Side-chain changes in a nanobody against a Nocardioides winged helix domain

The target was a winged helix-turn-helix domain-containing protein from an unclassified Nocardioides, and the sequence may cover just one domain of it.

Target sequence: MIEVQDVRLDPDGRRAWRGEEEITFSRKEFDLVHALIARAGDIVTREELMRDVWHASFWTSSKTIDVHLGWVRRKLGDDSRRPHLISTIRGKGLRFETR

Starting nanobody (VHH): QVQLQESGGGLVQPGGSLRLSCAASGSTSGINFMGWYRQAPGKQRELVAAIAGPTDTYYADSVKGRFTISRDNAKNTVYLQMNSLKPEDTAVYYCTAEDDYTNRDYWGQGTQVTVSS

Predicted complex (target, then binder):
Amino acid sequence: MIEVQDVRLDPDGRRAWRGEEEITFSRKEFDLVHALIARAGDIVTREELMRDVWHASFWTSSKTIDVHLGWVRRKLGDDSRRPHLISTIRGKGLRFETR
Amino acid sequence: QVQLQESGGGLVQPGGSLRLSCAASGSTSGINFMGWYRQAPGKQRELVAAIAGPTDTYYADSVKGRFTISRDNAKNTVYLQMNSLKPEDTAVYYCTAEDDYTNRDYWGQGTQVTVSS
């Protein structure tokens, strides 16, 4: 069980919560959140995410990360007006915030 | 265990239209995300449009207002209606699907779209 802020993730059970509410993620959405929250506070690069979540070749652009992140943010209630959980670090990657 | 078959590519003049189809067959019950990438020579594959669940869609800025993605769930088929085609849309278009059950991503073989006078 990984917990950062009020987000909890169970990698073995593939379950996730925001506060007391269980969140249903698609497989890629779960794997994206898992990759970020496991390294909370650190930047995870787009290259790492494409390799580790999408298993993608270097010829595939990373735009699919942004598409899935948008859906993740909606499900977590972390839209761009209040970016408290997952930040985009321009030119570098994504970070699950610890505060 | 999922096969994707694209069709509908071809040669068209600027301003013309094409409709691409991607039929999914096999064990398709875990497929939720389907989308279209395109790749022009010497460039990365770029995500053009995607559909997930009943209402979630994505379009690249370069195609918004001209391309429409849709899905027929009874046929496990996704479509890309491409209107007002430009030479810049020339590429091989690939269908992709993400399977929530088997941890696999699937790709079609690609269909060529050429927009030229």

Residues are numbered sequentially along each chain, without an antibody numbering scheme. The site combined helical target residues, including R27, K28, E29, W54, K63, V67, H68, W71 and R74, with loop residues S26, H55 and F58 to S61. All structures and binding outcomes here were computed, not measured. Each step was applied to the best design so far, the incumbent, and compared with it.

1. F to K at position 33, in CDR1, left a much weaker predicted binder. F33 had lain against target H68 and W71. The lysine still reached both, adding a hydrogen bond to target S26 and a salt bridge to E29, but binder E98 lost its hydrogen bond to target W54. The new polar contacts apparently could not replace a phenyl ring seated against aromatic side chains.

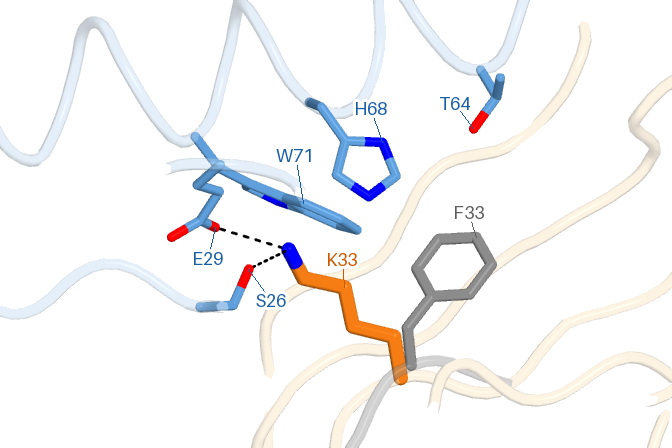
F to K at position 33 with target S26, E29, H68 and W71, the old side chain in gray, the new one in orange and target residues in blue. Here and below, any dashes link polar atoms that lie close in one sampled model; a bond that most other predictions lack is treated as absent in the text.

2. With A to L at position 52 and D to E at 56, both in CDR2, and D to E at 105 in CDR3, the nanobody was predicted to bind more loosely. L52 reached target S26 and E29 as well as W71, and E56 preserved the salt bridge to target R74. E105 paired with target K28 and hydrogen-bonded to T60, but lacked the aspartate's bridge to R27. Binder framework residues Q44 and R45 also lost hydrogen bonds to the target loop at F58 and W59. No single change could be blamed.

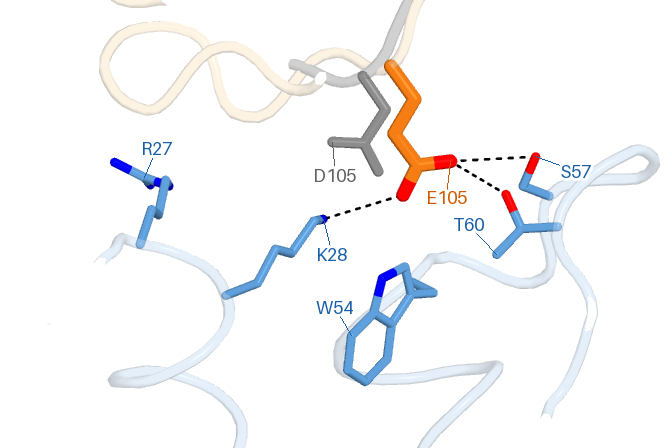
D to E at position 105, with target R27, K28, W54 and T60.

3. The binder was changed by A to Q at position 52 and D to E at 100, and predicted binding improved. Q52 kept the alanine's contact with target W71 and added a hydrogen bond to E29, a suitable partner for an amide. In CDR3, E100 retained the hydrogen bond to the backbone of target R27 and the contact with S26, though it no longer packed against R27. Binder D56 now sat near the like charge of target E29. The new amide bond may have helped, but the changes were not separated. Both entered the incumbent.

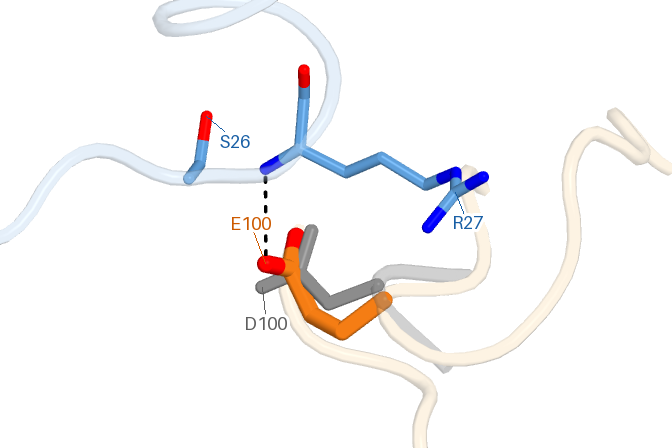
D to E at position 100, with target S26 and R27.

4. The computed effect of F to Q at position 33, A to Y at 50 in CDR2 and N to Q at 103 in CDR3 was strongly unfavorable. Y50 gained packing against target W71, and Q103 kept a hydrogen bond to target H55. Q33, however, traded the ring's contacts with H68 and W71 for a hydrogen bond to target S26, and binder E98 lost its bonds to target W54 and H68. The resemblance to step 1 made position 33 a plausible cause.

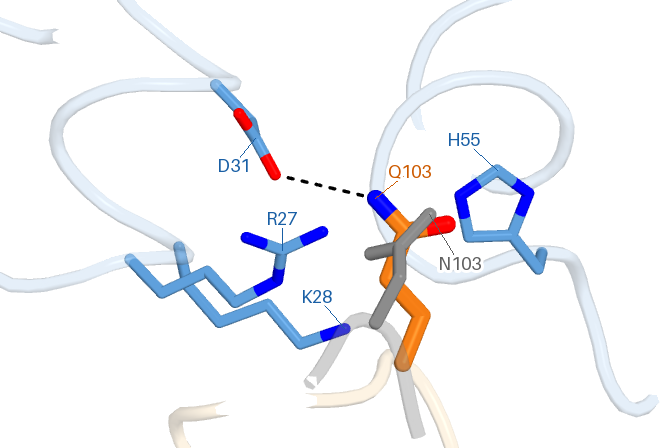
N to Q at position 103, with target R27, K28, D31 and H55.

5. D to N at position 56, T to D at 57 and Y to V at 58, all in CDR2, left a far weaker binder in the prediction. No reliable bound arrangement emerged, so the new contacts could not be read. The changes removed the charge that had paired with target R74 and the ring that had covered K63 and V67, and put an acid where T57 had grazed W71. Their separate costs were unknown.

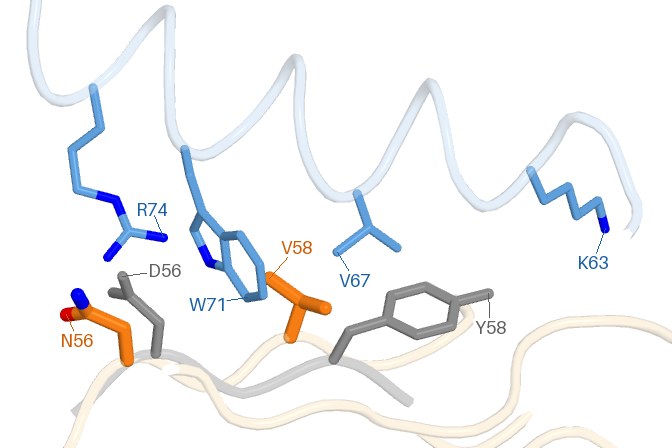
D to N at position 56 and Y to V at 58, with target K63, V67, W71 and R74.

6. After Y to D at position 101, in CDR3, modelled binding was looser. The tyrosine had only brushed target R27, and the aspartate found no stable partner. Binder N103 moved its hydrogen bond from target H55 to R27, and binder E100 settled against R27. This suggested an indirect effect on the loop, though the contacts did not clearly explain the loss.

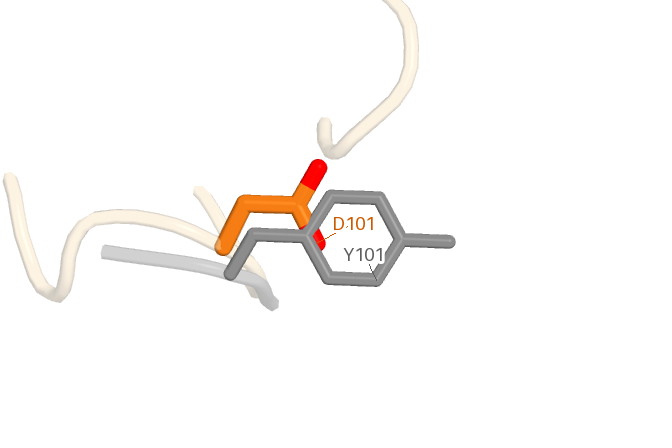
Y to D at position 101, with no target residue near enough to be drawn.

7. Changing T to I at position 57 had essentially no net effect on predicted binding. Both side chains made only marginal contact with target W71, so the added hydrophobic bulk probably had little to bury against. The incumbent kept its threonine.

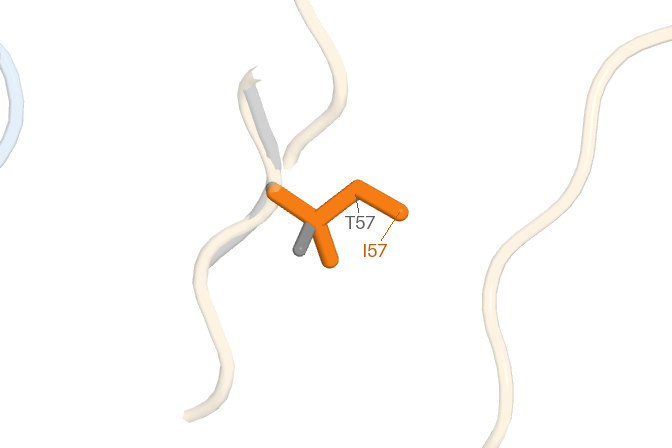
T to I at position 57, with no target residue within drawing range.

8. The predicted effect of N to L at position 32, in CDR1, was favorable. Leucine, like asparagine, merely skimmed target S26. Elsewhere, binder D56 no longer sat close to target E29, which may have eased repulsion, but no direct contact accounted for the gain. L32 was carried forward.

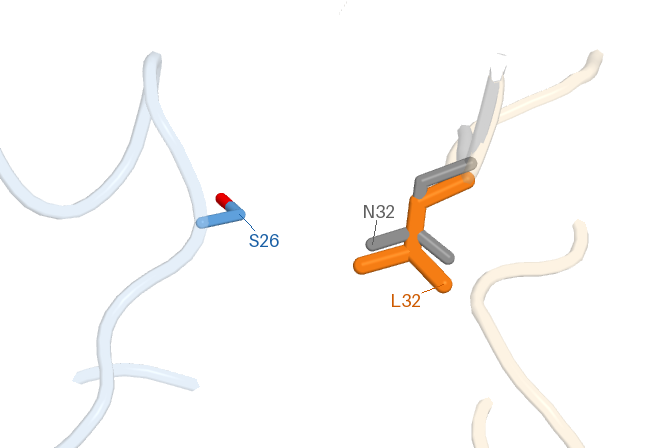
N to L at position 32, with target S26.

9. L to I at position 32, F to Y at 33 and D to M at 56 left a binder expected to be weaker. I32 stayed peripheral, and Y33 preserved the packing against target H68 and W71. M56 lay against target W71 and K75 but could not form the salt bridge to R74. That lost pairing was the most visible cost, although the added hydroxyl or the altered branching could also have contributed.

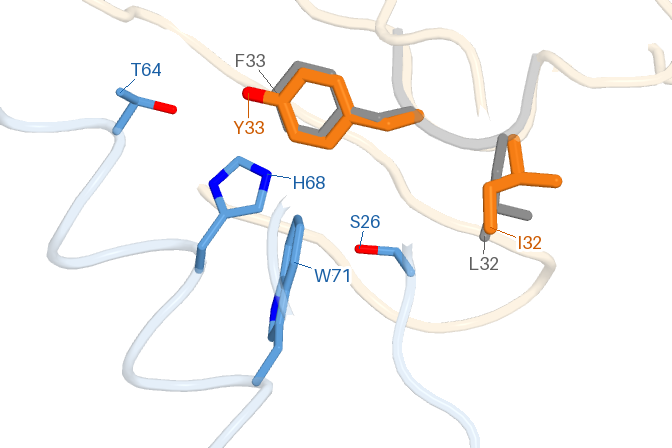
F to Y at position 33 and L to I at 32, with target S26, H68 and W71.

10. With T to I at position 57, E to D at 100 and D to N at 105, the nanobody bound more loosely in the model. I57 remained marginal, and D100 kept the bond to the backbone of target R27. Neutral N105 gave up the salt bridge to target K28 for a hydrogen bond to the W54 backbone. Binder R45 also lost its backbone pairing with target W59 and S61. As in step 2, a change at 105 coincided with a loosened framework contact.

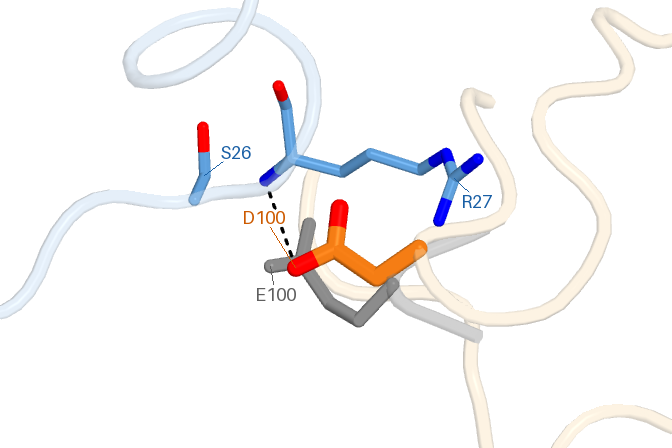
E to D at position 100, with target S26 and R27.

11. The binder was changed by D to K at position 105, and a large impairment of predicted binding followed. The salt bridge to target K28 vanished, and the lysine lay against target W59 instead. The nanobody shifted, with framework Y37 losing target T60 and Q44 losing F58 and W59. This single change suggested that a positive charge was poorly suited to the basic patch around target R27 and K28.

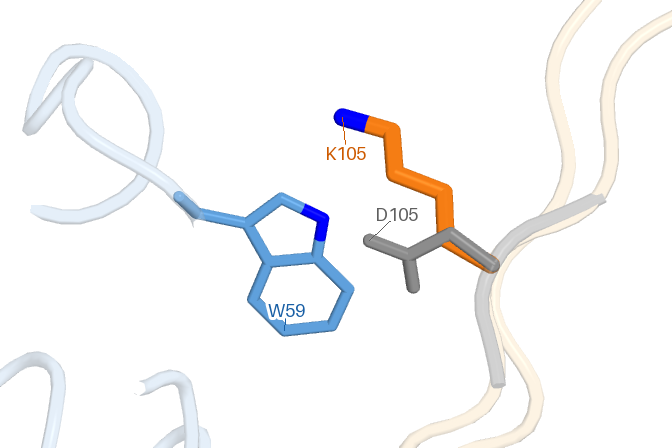
D to K at position 105 with target W59, the old binder overlaid on the new pose.

12. The computed effect of L to F at position 32 and Y to L at 58 was strongly unfavorable. F32 pressed against target S26, while L58 left target K63 and contacted V67, G70 and W71. The binding position moved, and binder Y37 and Q44 again came away from the target loop. Either change might have driven the shift.

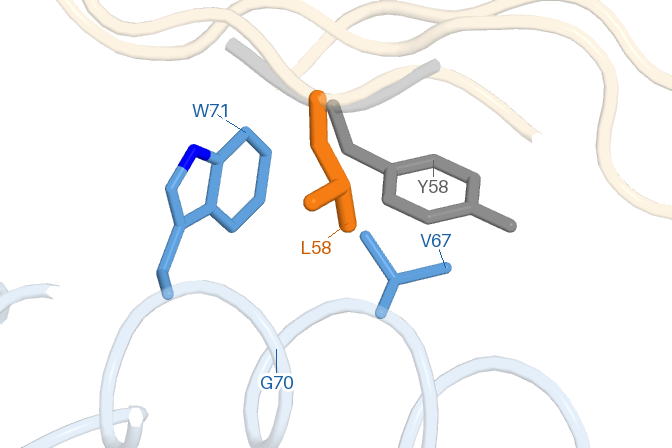
Y to L at position 58 with target V67, G70 and W71, the old binder overlaid on the new pose.

13. Y to E at position 58 and E to Q at 98, in CDR3, left a much weaker modelled binder. E58 touched target V67 and W71 but not K63. Q98 still lay against target K28, yet made neither of the glutamate's hydrogen bonds, to W54 and H68. A carboxylate can accept bonds from both ring NH groups, which an amide does less readily. That was a plausible cause, though not isolated.

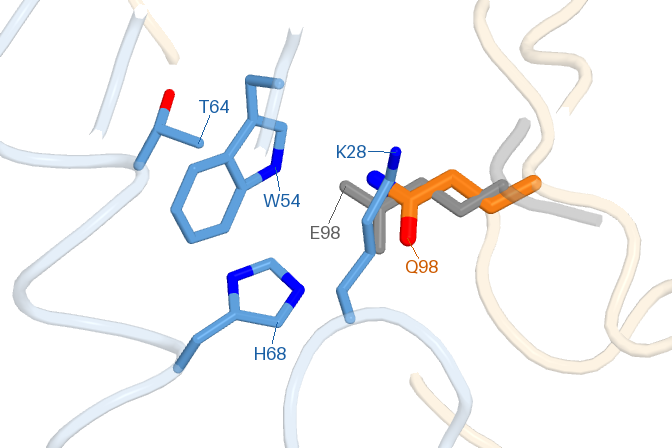
E to Q at position 98, with target K28, W54 and H68.

14. With F to L at position 33 and E to T at 100, binding was predicted to be far looser. The complex could not be placed with confidence. The changes removed the ring against target H68 and W71 and the acid that had bonded to the R27 backbone, and either loss could have mattered.

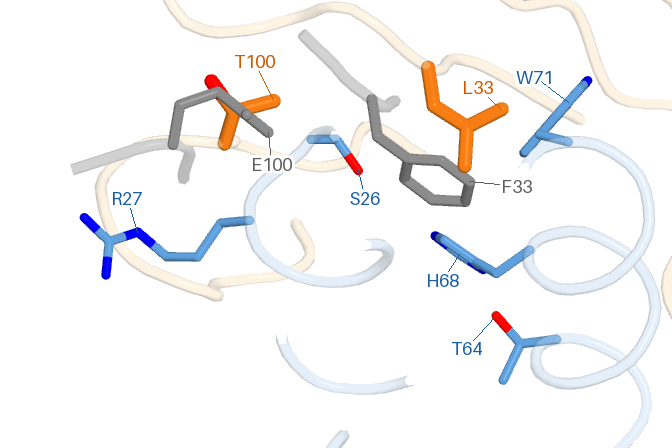
F to L at position 33 and E to T at 100, with target S26, R27, H68 and W71.

15. The binder was changed by T to I at position 57, Y to W at 58 and N to D at 103, and predicted binding was enhanced. I57 still only grazed target W71, and W58 covered target K63 and V67 as the tyrosine had. N103 had by then been making only faint contacts, whereas D103 formed a salt bridge to target R27, despite the nearby negative charge of D31. Step 7 argued against a large role for I57, but the other changes were not separated. All three joined the incumbent.

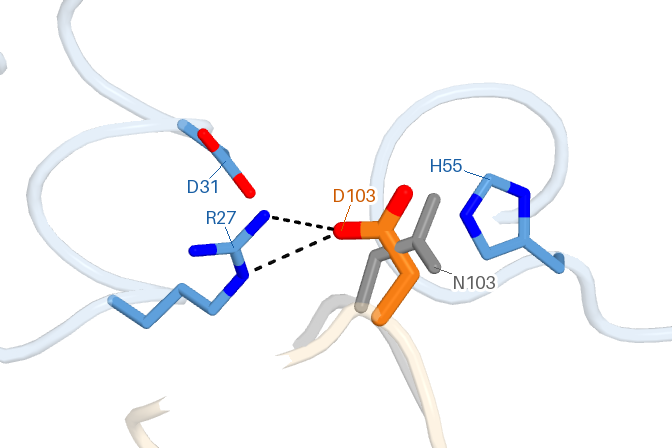
N to D at position 103, with target R27, D31 and H55.

16. The predicted effect of W to D at position 58 was roughly null. The aspartate kept contact with target V67 and lost K63. A large ring was apparently dispensable in this background, which cautioned against blaming position 58 alone for steps 5, 12 and 13. The incumbent retained W58.

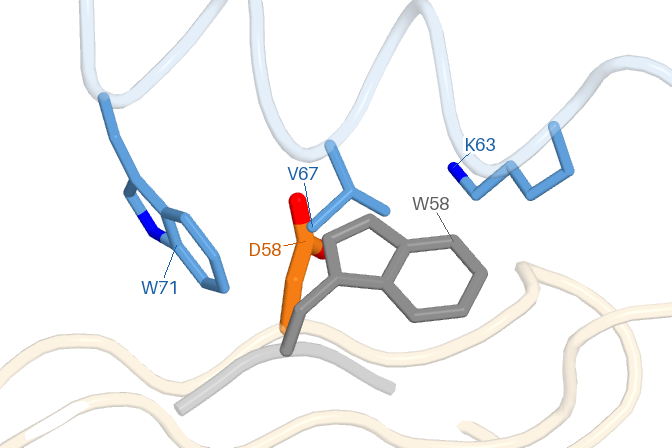
W to D at position 58, with target K63, V67 and W71.

17. D to S at position 99, T to Y at 102 and D to P at 103, all in CDR3, left about an equally good predicted binder. Position 99 stayed at the fringe of target R27, and Y102 lost the backbone hydrogen bond that T102 had made to it. P103 gave up the R27 salt bridge, but escaped the repulsion from target D31 and bonded to K28 through its backbone. These effects may have offset one another, and the incumbent stood.

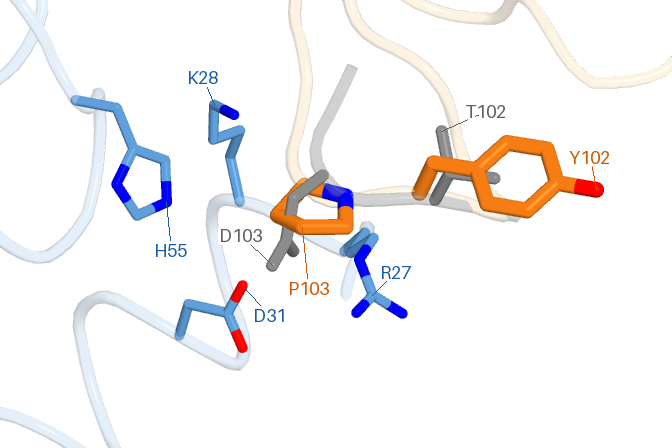
D to P at position 103 and T to Y at 102, with target R27, K28, D31 and H55.

The best design was that of step 15, carrying L32, Q52, I57, W58, E100 and D103. It was predicted to bind far better than the start, with a confidently modelled interface.

Final sequence: QVQLQESGGGLVQPGGSLRLSCAASGSTSGILFMGWYRQAPGKQRELVAAIQGPTDIWYADSVKGRFTISRDNAKNTVYLQMNSLKPEDTAVYYCTAEDEYTDRDYWGQGTQVTVSS

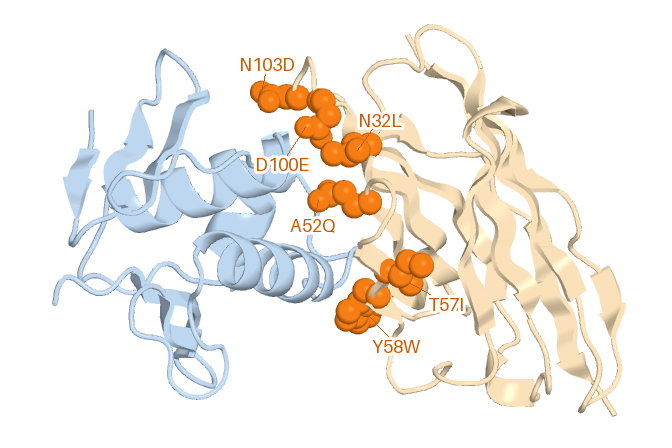
The final complex, with the target in pale blue, the binder in pale orange and side chains that differ from the start as orange spheres.

Overall, the predictions favored a phenylalanine at binder position 33 against target H68 and W71, and acids at binder 98 for W54 and H68, at 105 for K28, at 100 for the R27 backbone and at 56 for R74. The evidence was most direct for 33 and 105, where single changes were tested. Binder framework residues Y37, Q44 and R45 held the target loop from F58 to S61, and designs that lost part of that hold fared worse. L47 lay against target T64 and V67.

The predictions also favored leucine at binder 32 and, as part of a pair of changes, a glutamine at 52 reaching target E29. Positions 57, 58 and 103 allowed more than one kind of side chain. The changes to avoid were lysine at 33 or 105, aspartate at 101 and, less certainly, any other replacement of F33 or loss of the acids at 56, 98, 100 and 105.